Designing a nanobody against a Flavobacteriaceae endonuclease

The target is an endonuclease, a nucleic acid cutting enzyme, from Flavobacteriaceae, and the sequence here may be just one domain of it. The binding site combines β-strands with neighbouring helices and loops, offering exposed backbone, hydrophobic side chains and several charged groups.

Target sequence: MKKSHVYFMTNKNNTVIYIGVTANLLKRVYEHKTKKYKSAFTSKYNCDKLVYFEEYSDITQAITREKQLKAGNRKKRKV

Starting nanobody: QVQLVESGGGSVQPGESLRLSCQASGRNSSPLITAWYRQAPGKQRELVARIFSDGITNYGDSAWGRFTISRDNTRNTVYLQMTSLNVEDTAVYYCNGFVWSDDDDNIVLAYWGRGTQVTVSS

Residues are numbered sequentially along each chain, not by an antibody scheme. Every structure and outcome here is a computed prediction, and no binding has been measured.

At the start, the nanobody's CDR3 loop lies along a target strand, making backbone hydrogen bonds to the target's Thr15, Ile17 and Ile19. CDR1 and CDR2 meet the target around its Phe8. Each round mutates the nanobody and compares the result with the parent, the best design so far.

1. What happens when serine 53 goes to phenylalanine and alanine 110 to serine? The predicted effect is strongly negative. In the parent, Ser53 in CDR2 has no steady contact, while Ala110 in CDR3 rests against the target's Thr15 and hydrogen bonds to its backbone. The variant cannot be placed reliably on the target, and the old contacts do not explain so large a drop.

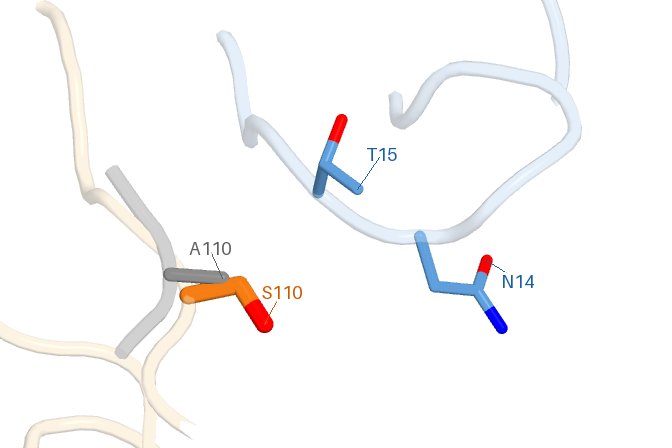
Alanine 110 to serine beside the target's Asn14 and Thr15, with the old side chain gray, the new one orange and target residues blue. In every panel, a dashed line is a polar contact in that particular model; the text goes by what most predictions agree on, which may be fewer bonds.

2. How about aspartate 105 to proline, valine 108 to leucine and alanine 110 to serine, all in CDR3? Predicted affinity is lower. Asp105 only grazes the target, but Val108 and Ala110 both pair with its strand, Val108 also packing against the target's Ile17 and Ile19. No dependable pose emerges, so the cause remains open.

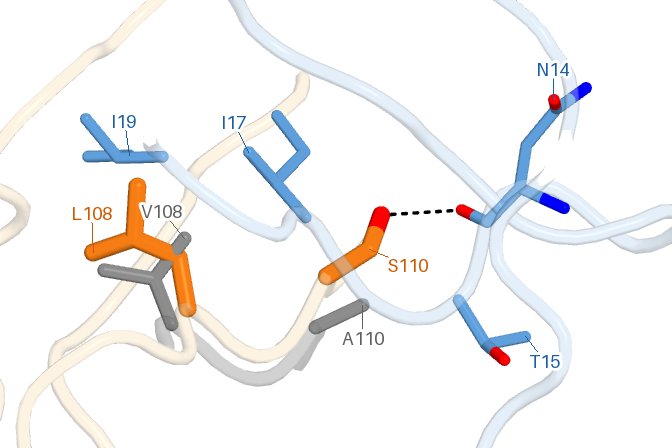
Valine 108 to leucine and alanine 110 to serine, with the target's Asn14, Thr15, Ile17 and Ile19.

3. What comes of aspartate 54 to asparagine, phenylalanine 98 to tyrosine, aspartate 105 to glycine and asparagine 106 to leucine? The set is predicted to be very damaging, and its pose is uncertain. Asp54 forms a salt bridge with the target's Arg65, which neutral asparagine cannot. Asn106 hydrogen bonds to the target's Lys70 and Ile19 backbone, and leucine has no polar side chain to offer. Either loss could matter.

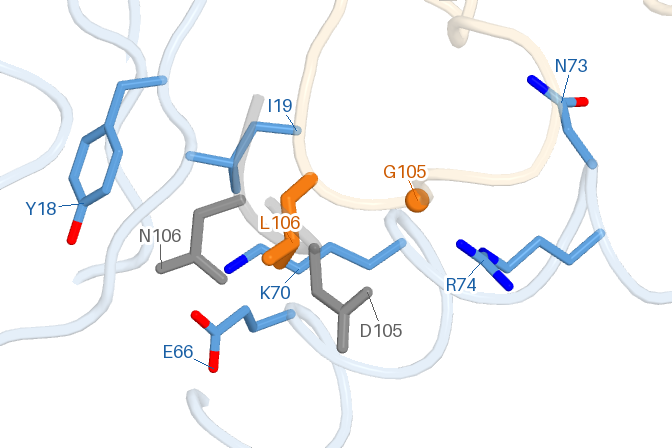
Asparagine 106 to leucine and aspartate 105 to glycine, near the target's Tyr18, Ile19, Glu66 and Lys70.

4. What do phenylalanine 98 to arginine, leucine 109 to glycine and alanine 110 to threonine do? Predicted affinity is much lower. The parent's Phe98 lies against the target's Asn14 and Ile17, and Leu109 against the target's Val16. A charge in place of the ring and a flexible glycine in place of leucine may both weaken this packing, though no trustworthy pose shows it.

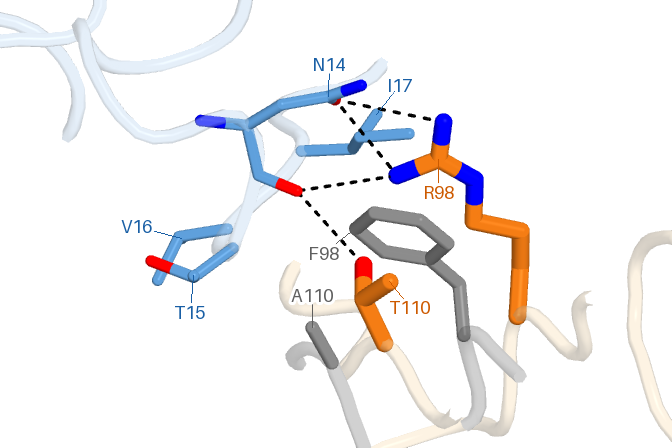
Phenylalanine 98 to arginine and alanine 110 to threonine, along the target's Asn14 to Ile17.

5. How does the design take isoleucine 33 to proline, phenylalanine 98 to methionine, serine 101 to alanine and alanine 110 to isoleucine? The predicted effect is negative. The pose moves, with Met98 meeting the target's Phe8 and Ile17, and Ile110 spreading over its Asn14, Thr15 and Ile17. Asp105 gains a salt bridge to the target's Arg74. However, position 33 in CDR1 leaves the target's Phe8, and Leu32 and Leu109 lose packing, which may outweigh the gains.

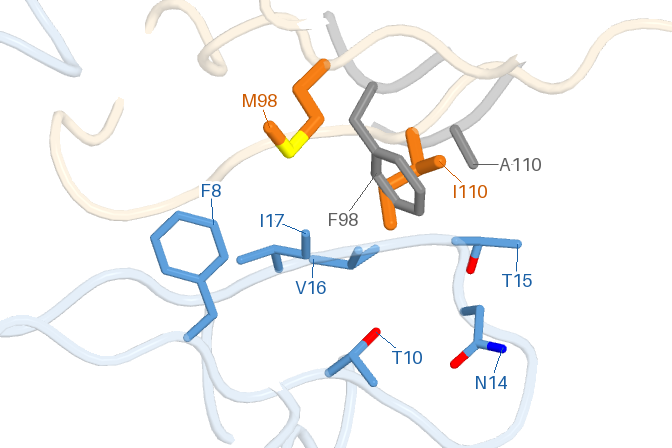
Alanine 110 to isoleucine and phenylalanine 98 to methionine, with the target's Phe8, Asn14, Thr15 and Ile17.

6. What about serine 30 to aspartate in CDR1, with aspartate 103 to serine in CDR3? The pair is predicted to be damaging. Asp30 reaches the target's Lys76, but Ser103 gives up the contact Asp103 had with the target's Phe41, and Leu32 comes away from the target's Ile19. The new contact at the rim apparently does not repay the lost packing.

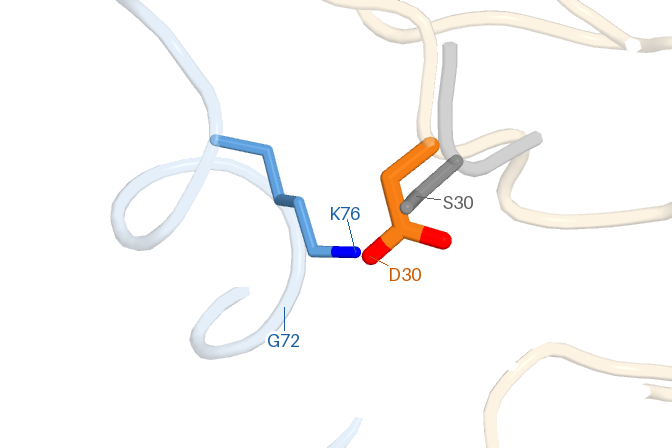
Serine 30 to aspartate, beside the target's Gly72 and Lys76.

7. What follows from asparagine 28 to glycine, serine 30 to arginine, aspartate 54 to asparagine and asparagine 106 to aspartate? Predicted affinity falls sharply, with no reliable pose. The two CDR1 positions contribute little contact in the parent. Asn54 again lacks the charge for the target's Arg65, while Asp106 keeps asparagine's shape but loses its side-chain hydrogen bond donor, possibly needed at the target's Ile19 backbone.

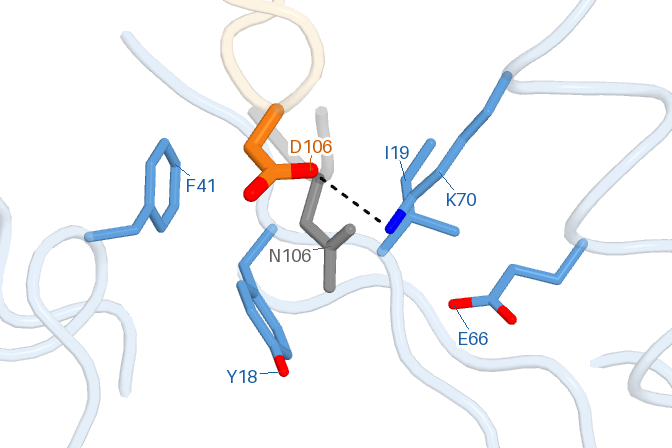
Asparagine 106 to aspartate, among the target's Tyr18, Ile19, Glu66 and Lys70.

8. How do aspartate 54 to asparagine, phenylalanine 98 to histidine, asparagine 106 to valine and valine 108 to histidine fare? They are predicted to be severely damaging. Both histidines put polar rings where the parent has hydrophobic groups against the target's Ile17, and Val106 cannot make side-chain hydrogen bonds. With no settled pose, these remain plausible causes that cannot be separated.

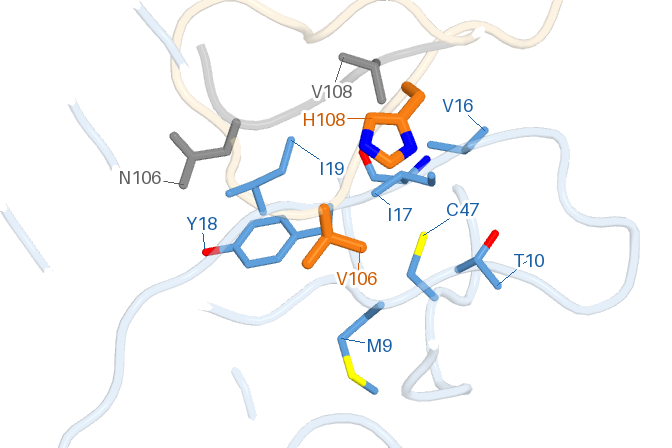
Asparagine 106 to valine and valine 108 to histidine, laid onto the parent's pose by the target's Ile17, Tyr18 and Ile19.

9. What is the result of isoleucine 56 to lysine, aspartate 104 to alanine and valine 108 to leucine? Predicted affinity is higher, and this becomes the parent. In CDR2, Ile56 only brushed the target's Arg65, whereas Lys56 forms a salt bridge with the target's Glu54 and a hydrogen bond with its Tyr52. Leu108 keeps valine's backbone pairing and packing on the target's Ile17 and Ile19. The pose shifts, Ala104 has less contact with the target's Phe41, and Leu32 and Ile107 lose some packing. Credit belongs to the set.

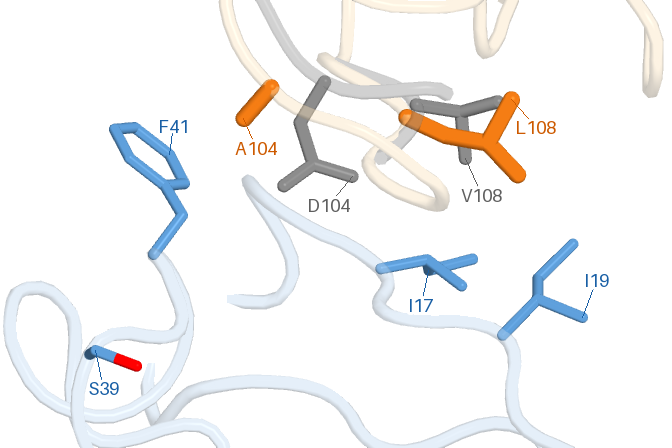
Valine 108 to leucine and aspartate 104 to alanine, with the target's Ile17, Ile19 and Phe41.

10. What happens with phenylalanine 52 to aspartate and alanine 110 to leucine? The predicted effect is positive, and both are carried forward. Position 52 in CDR2 lets go of the target's Phe8, while Leu110 keeps the backbone bond and packing at the target's Thr15. As the pose adjusts, Phe98 also reaches that threonine and Ile107 settles against the target's Val16 and Tyr45. Lys56 loses its recent polar contacts, so a closer CDR3 fit may be what pays.

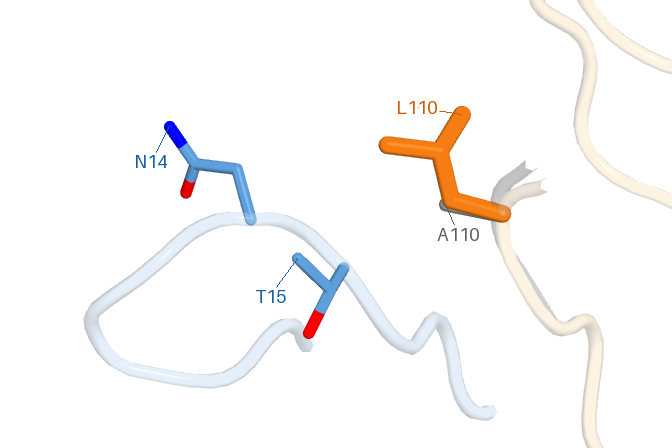
Alanine 110 to leucine, next to the target's Asn14 and Thr15.

11. How about serine 53 to phenylalanine, alanine 104 to aspartate and leucine 110 to serine? These are predicted to be tolerated, with about the same affinity, and the parent stays. Phe53 packs against the target's Phe8, Tyr52 and Leu69, where serine made only glancing contact. Positions 104 and 110 keep their partners, but Asn106 loses its hydrogen bond to the target's Lys70, so gain and loss may cancel. Phe53 and Ser110 are also the pair from round 1, so their effect evidently depends on the surrounding sequence.

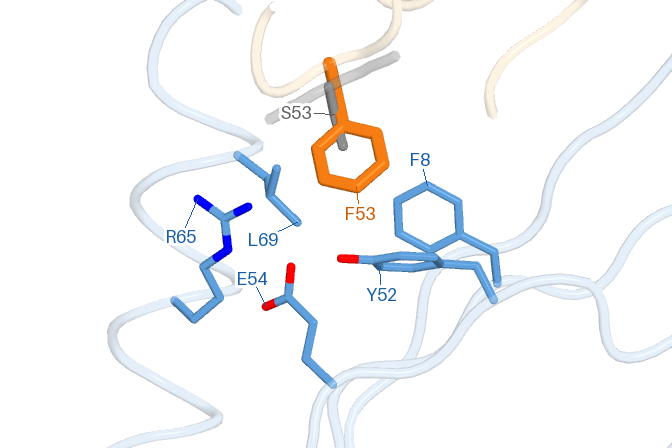
Serine 53 to phenylalanine, with the target's Phe8, Tyr52, Arg65 and Leu69.

12. What do leucine 32 to isoleucine and isoleucine 107 to alanine bring? Predicted affinity is far lower, and the binder finds no convincing position. Leu32 touches the target's Phe8, and Ile107 nestles among the target's Val16, Tyr18 and Tyr45. Alanine is probably too small to fill that space, although the altered branching at 32 may contribute.

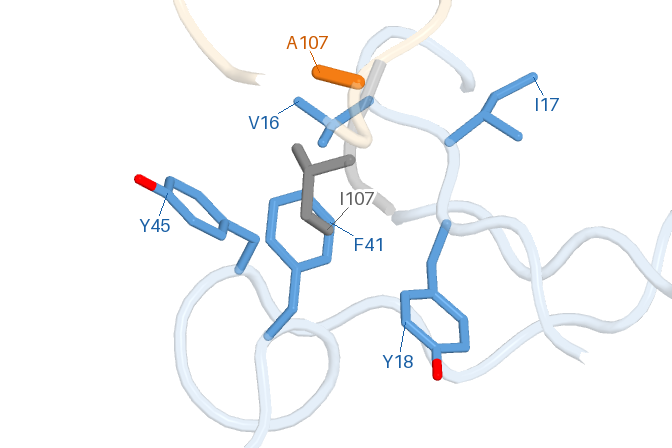
Isoleucine 107 to alanine, facing the target's Val16, Tyr18 and Tyr45.

13. What comes of asparagine 28 to glycine with asparagine 106 to isoleucine? The predicted effect is heavily negative, leaving the pose unresolved. Asn28 only skims the target, but Asn106 now hydrogen bonds to its Glu66, Lys70 and Ile19 backbone. Leucine, aspartate, valine and isoleucine here have all accompanied large drops. That suggests the amide matters, though it is never mutated alone.

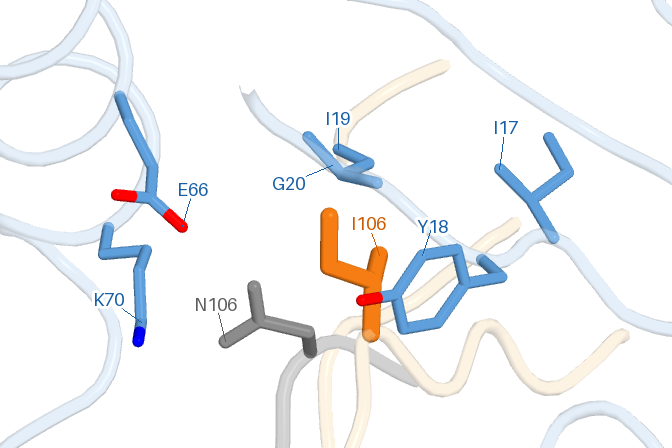
Asparagine 106 to isoleucine, laid onto the parent's pose near the target's Ile19, Glu66 and Lys70.

14. How do serine 30 to glutamine, serine 53 to phenylalanine, asparagine 58 to glutamate and aspartate 105 to proline fare? The combination is predicted to be advantageous and becomes the parent. Phe53 again covers the target's Phe8, Tyr52 and Leu69, and Pro105 packs against the target's Phe41, which aspartate only grazed. Gln30 makes light contact and Glu58 none that is steady. Covering hydrophobic surface with two rings is a likely explanation, though neither mutation is isolated.

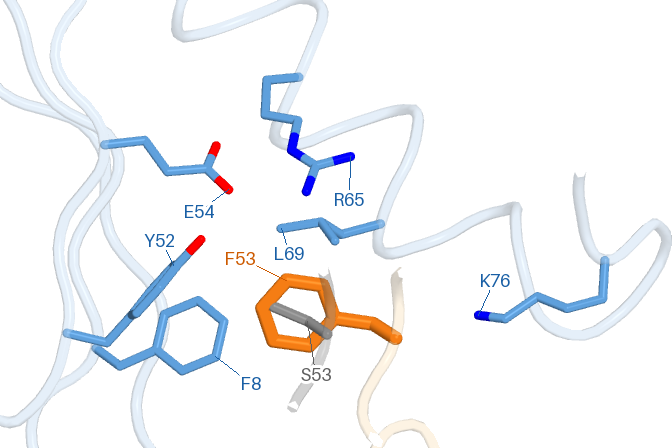
Serine 53 to phenylalanine, among the target's Phe8, Tyr52, Glu54 and Leu69.

15. What about phenylalanine 53 to isoleucine, aspartate 103 to tryptophan and leucine 108 to valine? Predicted affinity drops steeply, and no firm pose is found. Ile53 takes the flat ring away from the target's Phe8 and Tyr52, Trp103 adds bulk near its Phe41, and Val108 shortens the side chain against its Ile17 and Ile19. Any of these could spoil the fit.

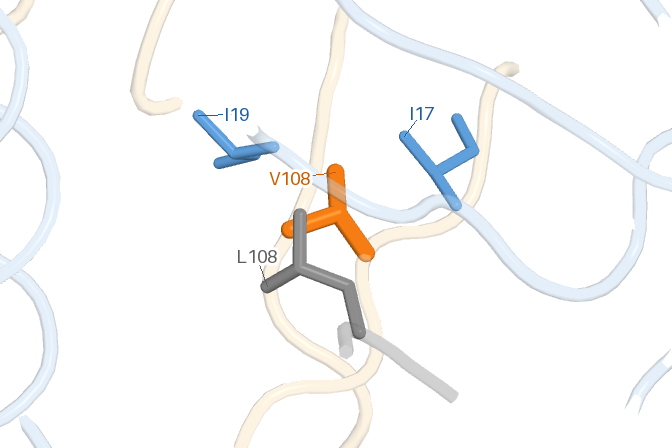
Leucine 108 to valine, against the target's Ile17 and Ile19.

16. What follows from asparagine 28 to threonine and leucine 108 to valine? The pair is predicted to be highly damaging, with no credible pose. Asn28 has only a faint contact with the target's Arg74, so suspicion falls on Leu108, packed against the target's Ile17 and Ile19. Valine served in the starting design, but the shifted interface may need leucine's reach. An effect of Thr28 cannot be excluded.

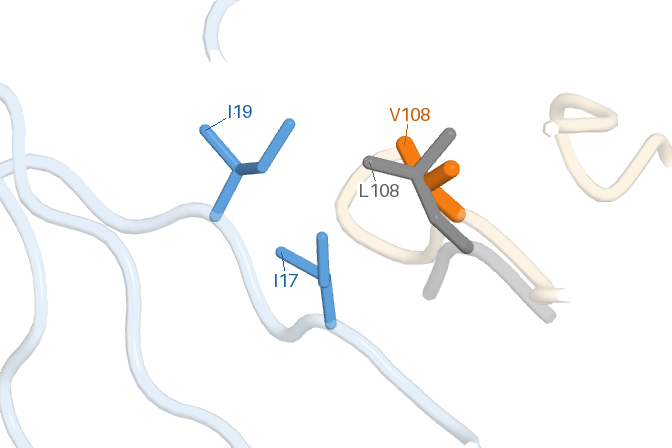
Leucine 108 to valine, with the target's Ile17 and Ile19.

17. How does the design take phenylalanine 53 to methionine, phenylalanine 98 to isoleucine and aspartate 103 to valine? The predicted effect is strongly negative. Phe53 covers the patch around the target's Phe8, Phe98 lies along the target's Thr15, Val16 and Ile17, and Asp103 hardly makes contact. The replacements are all hydrophobic, yet the pose becomes uncertain, hinting that ring shape matters too.

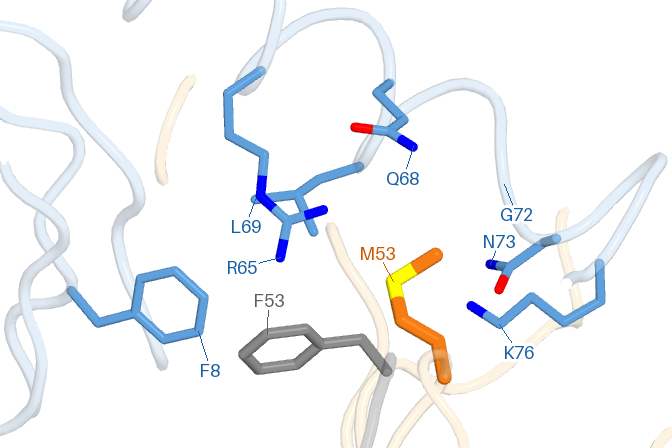
Phenylalanine 53 to methionine, laid onto the parent's pose near the target's Phe8, Arg65 and Leu69.

18. What happens with glutamine 30 to arginine, phenylalanine 53 to leucine, tryptophan 100 to tyrosine and leucine 109 to aspartate? Predicted affinity is much lower, and the variant cannot be placed with confidence. Trp100 in CDR3 spans the target's Ile19, Leu69 and Lys70, while Leu109 rests on the target's Val16 and Tyr45. Smaller side chains at 53 and 100, and a charge at 109, could each undermine hydrophobic packing.

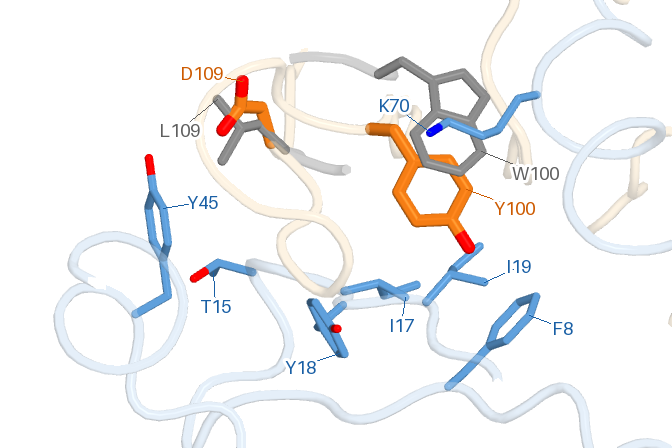
Tryptophan 100 to tyrosine and leucine 109 to aspartate, laid onto the parent's pose with the target's Ile19, Tyr45 and Lys70.

The best design overall comes from round 14 and carries the mutations of rounds 9, 10 and 14. Its predicted affinity is far higher than the starting nanobody's, and its modelled interface is confident.

Final nanobody: QVQLVESGGGSVQPGESLRLSCQASGRNSQPLITAWYRQAPGKQRELVARIDFDGKTEYGDSAWGRFTISRDNTRNTVYLQMTSLNVEDTAVYYCNGFVWSDDAPNILLLYWGRGTQVTVSS

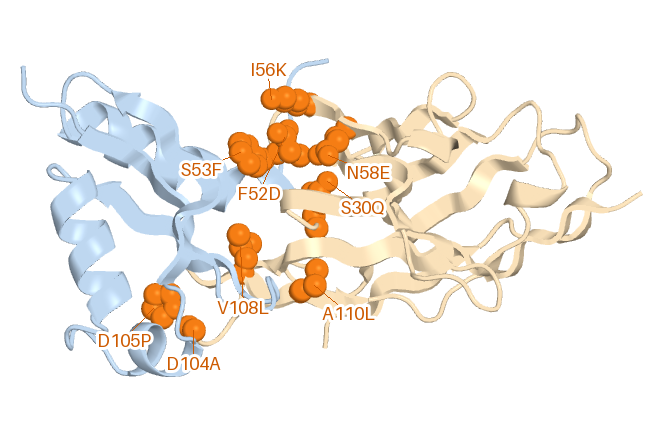
The final complex, with the target pale blue, the nanobody pale orange and side chains that differ from the start as orange spheres.

So what does this target want? The predictions favor a CDR3 that pairs with the target's strand, with binder positions 106, 108 and 110 bonding to the backbone of Ile19, Ile17 and Thr15. They favor asparagine at 106 for its side-chain hydrogen bonds, and hydrophobic residues alongside: Ile107 and Leu109 against the target's Val16 and Tyr45, and Leu108 against its Ile17 and Ile19. Position 110 holds leucine but seems more forgiving.

Around that core, they favor aromatic rings: Phe53 over the target's Phe8, Tyr52 and Leu69, Phe98 along the strand, and Trp100 between the strand and the helix bearing Leu69. Compact Ala104 and Pro105 suit the target's Phe41, and Asp54 supplies the charge for its Arg65. Some like charges remain close, the binder's Asp54 near the target's Glu54 and the framework's Arg71 near the target's Lys76.

The predictions argue against replacing Asn106, neutralising Asp54, exchanging the aromatic rings, or putting smaller or polar side chains at 107 to 109. Because mutations always come in groups here, each preference is an inference, and one that may change with the rest of the sequence.